User: I have a nanobody designed against a 2Fe-2S ferredoxin from Planctomycetota.

Target: MTPEERRELAAIADKLLIGHFHRHVFLCLGPTCCASEAGEAAWDALKRELKDRNLSLAAGPAACYRTKVGCLRVCKGGPVMVVYPEGTWYAGMTADRVPRFVEEHLVGGRPVEDWVFARNPL

Starting design: DVQLVESGGGLVQAGGSLGLSCAASGTSSRPYYMGWYRQAPGKQREMVATSFNNGRIRYADSAKGRFTISRDNAKNTVYLQMNSLKPEDTAVYYCNYFAYVEKKKLEQYWGQGTQVTVSS

How does it sit?

Reply: All structures and binding effects here are model predictions, so experiments might show something different. Numbering is sequential along each chain, not by an antibody scheme.

In CDR1, the binder's Y32 lies against target H22, L55, A62 and V107, hydrogen bonding to H22 and the A62 backbone, while Y33 rests on target P61.

In CDR2, F52, N54 and R56 touch target H22, E86 and P85, respectively. N53 hydrogen bonds to target R23 and the backbone of target L106 and V107, and R58 to the backbone of target G19, H20 and F21.

In CDR3, F98 covers target P61 and A62. Y100 leans on target V107 and bonds to the target's R53 backbone. The backbones of binder K104 and L106 bond to target R53 and N54, respectively. Both chains have an N54 and an L106; mutations always refer to the binder.

User: With this design as the baseline, which way would Y33K and N54D move binding?

Reply: Sharply downward, most likely. Binder Y33 rests on target P61 and binder N54 on target E86, but the variant has no reliable predicted pose. Lysine replaces a ring with a charge, and aspartate may repel E86, though this trial cannot separate the two.

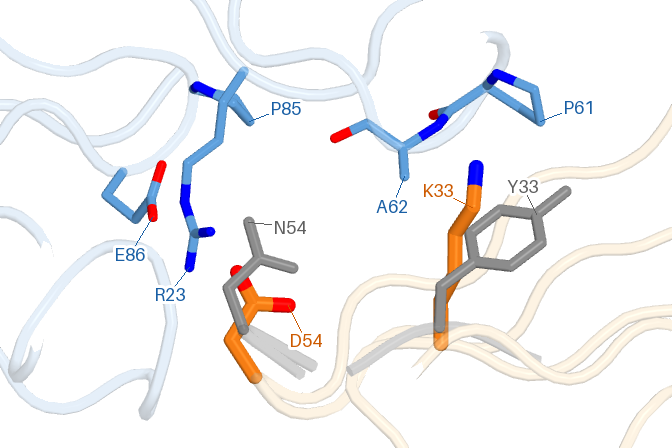
Y33K and N54D overlaid on the baseline pose near target P61 and E86, with old side chains gray, new ones orange and target residues blue. Each close-up shows one of several predicted models, with close polar atoms joined by dashes; a bond that most other predictions lack is treated as absent in the text.

User: Are Y32K and L106T together harmful or helpful to the complex?

Reply: Harmful, by prediction. No convincing placement emerges. Lysine probably cannot replace Y32's ring among target H22, L55, A62 and V107. Binder L106 bonds through its backbone, which threonine retains, but its share of the loss is unknown.

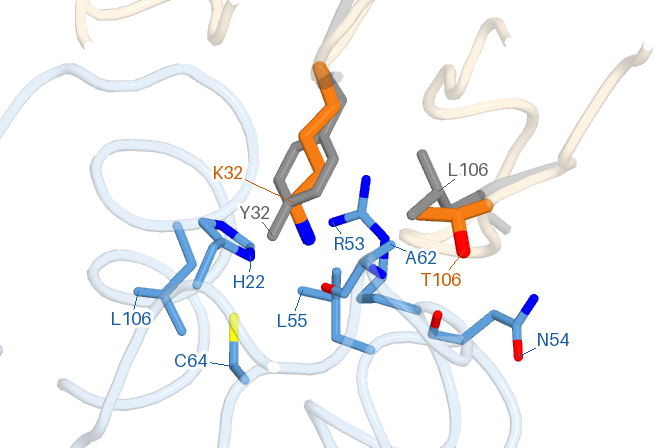
Y32K and L106T overlaid on the baseline pose, with target H22, N54, L55 and A62.

User: Claim: the R58P, L106F variant and the baseline bind about equally. True or false?

Reply: False; it is predicted to bind far worse. Its pose is uncertain. Proline cannot make R58's bonds to target G19, H20 and F21 and may distort the binder's backbone. Phenylalanine's bulk near target N54 could also contribute.

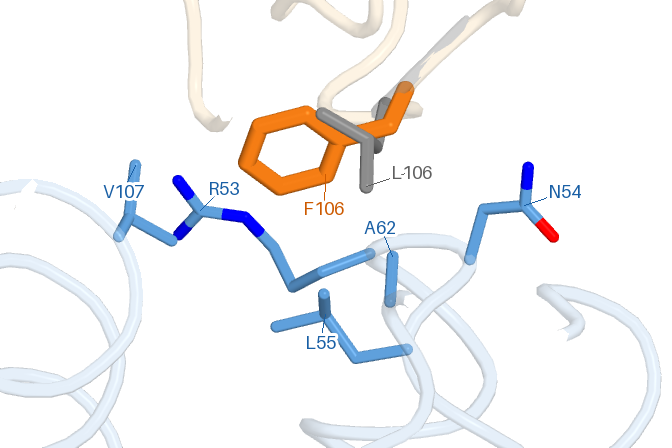
L106F beside target R53, N54 and L55.

User: Is the Y33G, K105H variant a stronger binder?

Reply: No, it is predicted to be much weaker. There is no trustworthy pose to inspect. Glycine removes the side chain resting on target P61, while histidine largely removes a positive charge that grazes target D52. Either could matter.

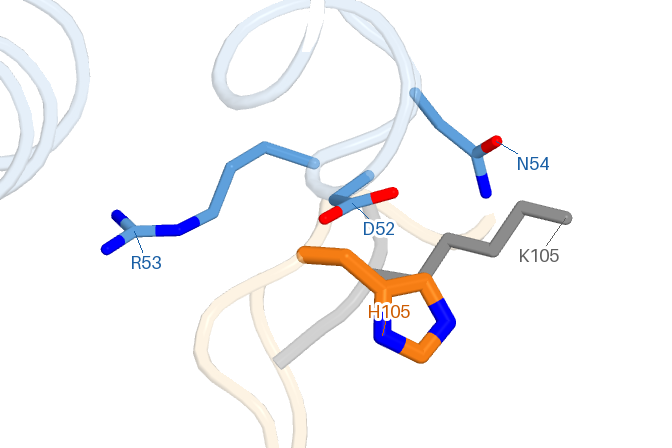
K105H beside target D52, R53 and N54.

User: If the baseline acquires N54T, where does binding go?

Reply: Probably nowhere; the prediction stays flat. Asparagine sits against target E86, whereas threonine only brushes target R23, E86 and G109. Binder Y32 gains a hydrogen bond to R23. This position seems to tolerate another small, neutral, polar residue, but the baseline stays.

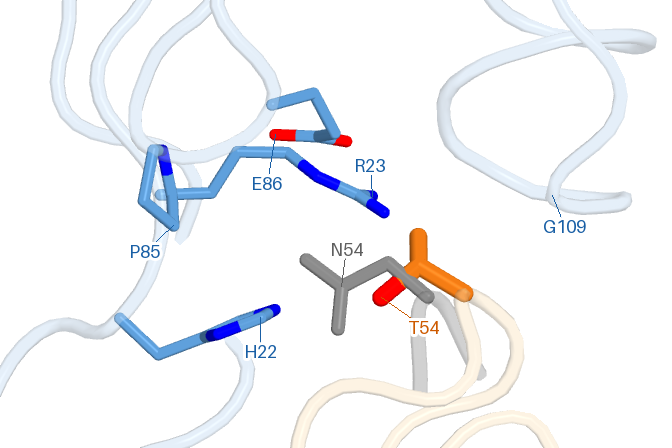
N54T among target R23, E86 and G109.

User: Does F98Y harm or help the complex?

Reply: Neither; it is roughly neutral in the prediction. The ring keeps target A62 and leaves P61, while the new hydroxyl bonds to the target's A59 backbone. Gain and loss may cancel, and the baseline keeps F98.

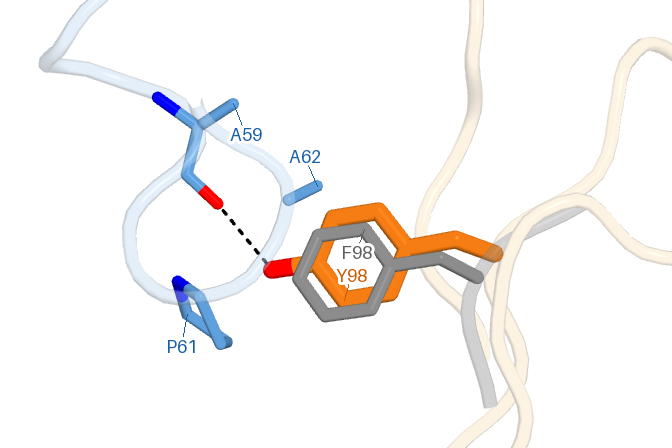
F98Y with target A59, P61 and A62.

User: True or false: the L106I variant binds about as well as the baseline?

Reply: True, as modelled. Isoleucine keeps the backbone bond to target N54, adds a backbone-to-backbone bond with target R53 and touches target L55. Binder Y32 and K105 also settle against target L106 and D52. These extra contacts bring no clear gain, so leucine stays.

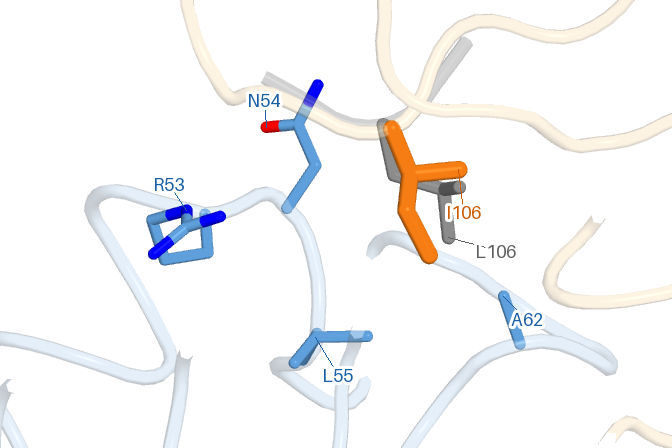
L106I with target R53, N54 and L55.

User: Do Y33W and L106D make a stronger binder?

Reply: No, a far weaker one is expected. The variant finds no dependable pose. Tryptophan may be too large for the spot at target P61, or aspartate may bring a poorly accommodated charge near target N54.

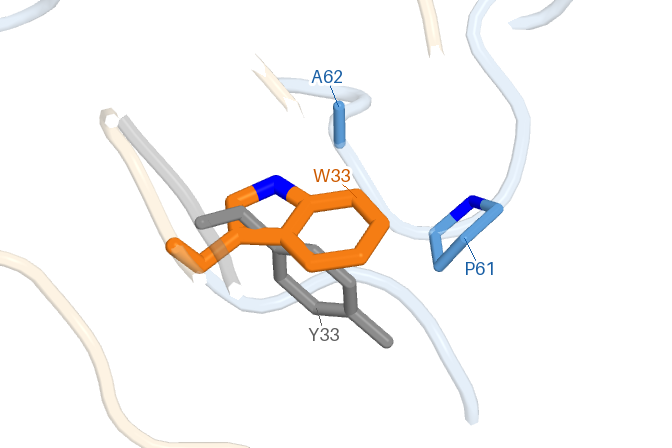
Y33W overlaid on the baseline pose, beside target P61 and A62.

User: Which direction would Y33L move binding?

Reply: Upward, most likely. Tyrosine rests on target P61, whereas leucine rests on A62. Binder R56 also trades its contact with target P85 for a bond to the target's H22 backbone. A smaller hydrophobic side chain plausibly fits this nonpolar patch better. Y33L joins the baseline.

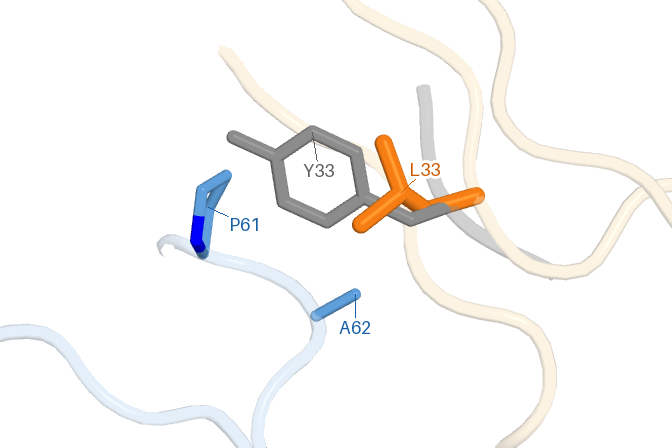
Y33L beside target P61 and A62.

User: Are Y100K and L106R harmful or helpful?

Reply: Very harmful, according to the prediction. The pose becomes unreliable. Y100 normally lies against target R53 and V107 and bonds to R53's backbone. The pair removes that ring and puts two positive charges near R53, so lost packing and repulsion are both plausible causes.

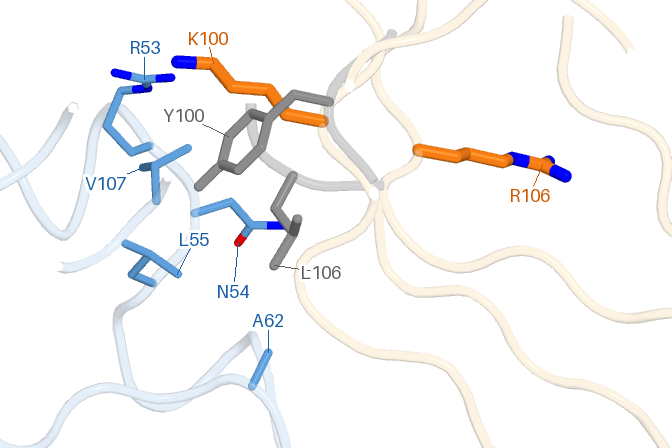
Y100K and L106R overlaid on the baseline pose, with target R53, N54 and V107.

User: Claim: Y32T with L33S leaves binding about the same. True or false?

Reply: False; predicted binding is far worse. No pose is well supported. Y32 spans target H22, L55, A62 and V107, and L33 also covers A62. Two short polar side chains probably leave this largely hydrophobic surface unfilled, though neither is tested alone.

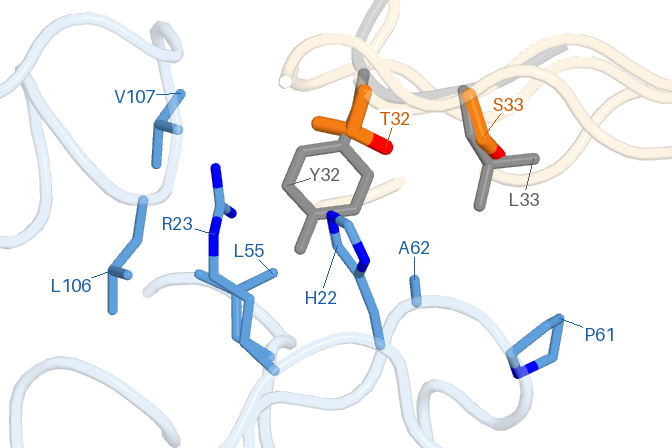
Y32T and L33S overlaid on the baseline pose, with target H22, L55, A62 and V107.

User: Is the L106A variant a stronger binder?

Reply: No, it is predicted to bind about as well. The backbone bond to target N54 survives. Binder Y32 gains bonds to target H22 and R23, and binder N54 touches R23, but R56 loses its bond to H22 and F98 leaves target P61. The leucine side chain seems dispensable, though the baseline is unchanged.

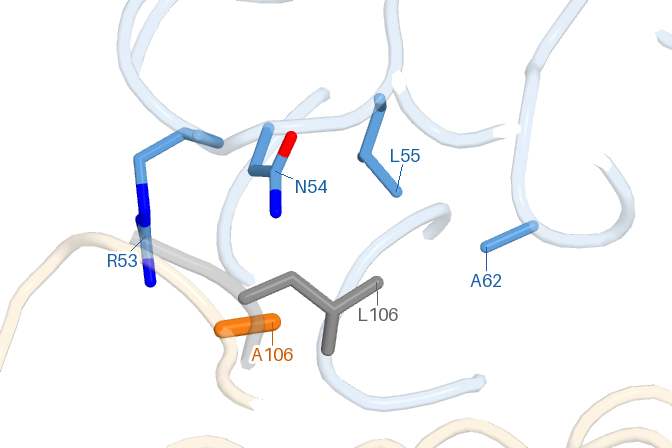
L106A with target R53, N54 and L55.

User: If the baseline acquires L106G, which way does binding move?

Reply: Strongly upward, most likely. Glycine keeps the bond to target N54 and adds a backbone-to-backbone bond with target R53. Binder K105 bonds to the target's K51 backbone, Y32 reaches target L106, and F98 shifts from target P61 to target N54.

Isoleucine makes the same R53 bond without a gain, so that bond alone is no explanation. Since alanine is also neutral, glycine's backbone freedom or complete lack of a side chain may let CDR3 settle better. L106G is carried forward.

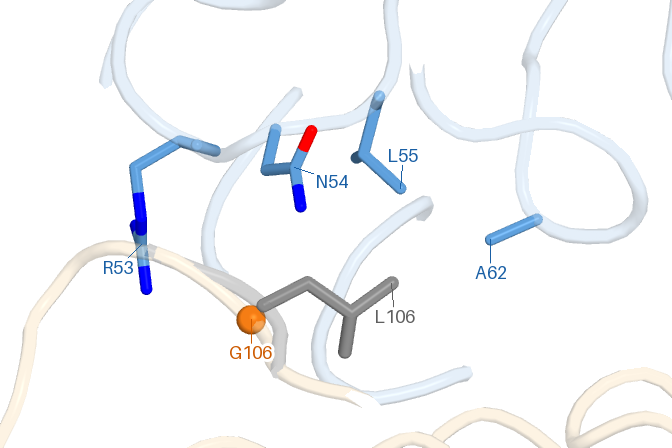
L106G with target R53, N54 and L55.

User: Is R58K harmful or helpful?

Reply: Neither, by prediction. Arginine bonds to the backbone of target H20 and F21 and lies against H20 and H22. Lysine keeps only the H20 bond, while binder Y32 gains one to target R23. A long, positive hydrogen bond donor may be enough here. The baseline keeps R58.

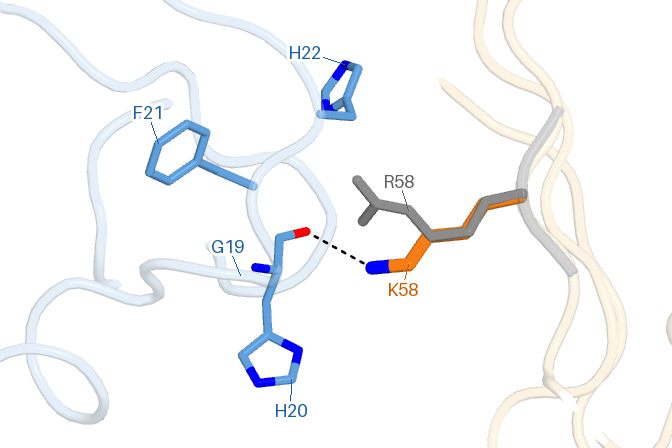
R58K beside target G19, H20, F21 and H22.

User: Claim: the F98Y, K104R variant and the baseline bind about equally. True or false?

Reply: False; the variant is predicted to bind better. Y98 stays on target A62, and its contact with target N54 becomes hydrogen bonding to both side chain and backbone. R104 keeps lysine's backbone bond and packing with target R53 and adds a salt bridge to target E49, despite lying near R53's like charge.

F98Y alone is neutral on the starting design, but its partners differ here, so neither mutation can take sole credit. Both are kept.

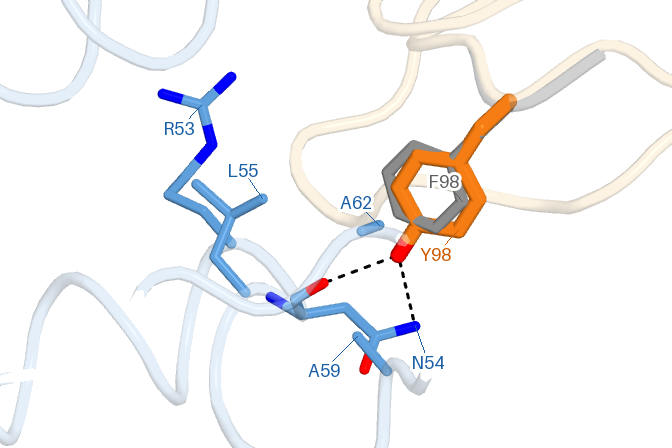
F98Y with target R53, N54, A59 and A62.

User: Which design comes out best overall?

Reply: The one carrying Y33L, F98Y, K104R and L106G. It is predicted to bind far better than the start, with a confidently modelled interface.

Final design: DVQLVESGGGLVQAGGSLGLSCAASGTSSRPYLMGWYRQAPGKQREMVATSFNNGRIRYADSAKGRFTISRDNAKNTVYLQMNSLKPEDTAVYYCNYYAYVEKRKGEQYWGQGTQVTVSS

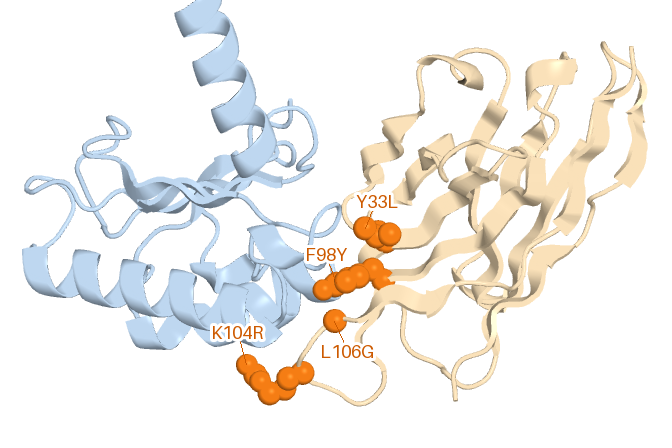
The whole final complex, with the target pale blue, the binder pale orange and side chains that differ from the start as orange spheres.

User: What does this target want from a binder?

Reply: The predictions favor hydrophobic cover over the target's nonpolar patch, surrounded by hydrogen bonds, many to its backbone. Binder Y32 sits centrally against target H22, L55, A62 and V107, with leucine preferred to tyrosine at 33, over target P61 and A62.

In CDR3, the clearest preference is glycine at 106, whose backbone bonds to target R53 and N54. Y100 supplies a ring against target R53 and V107. Y98 and R104 are favored as a pair, reaching target N54 and E49.

In CDR2, binder 54 accepts asparagine or threonine, and 58 accepts arginine or lysine. F52 and N53 hold their contacts with target H22 and R23, but no trial varies them.

The predictions discourage charged or small polar residues at binder 32 and 33, glycine or tryptophan at 33, aspartate at 54, proline at 58, lysine at 100, and charged or aromatic residues at 106. Each of these warnings comes from paired mutations, so the individual blame remains uncertain.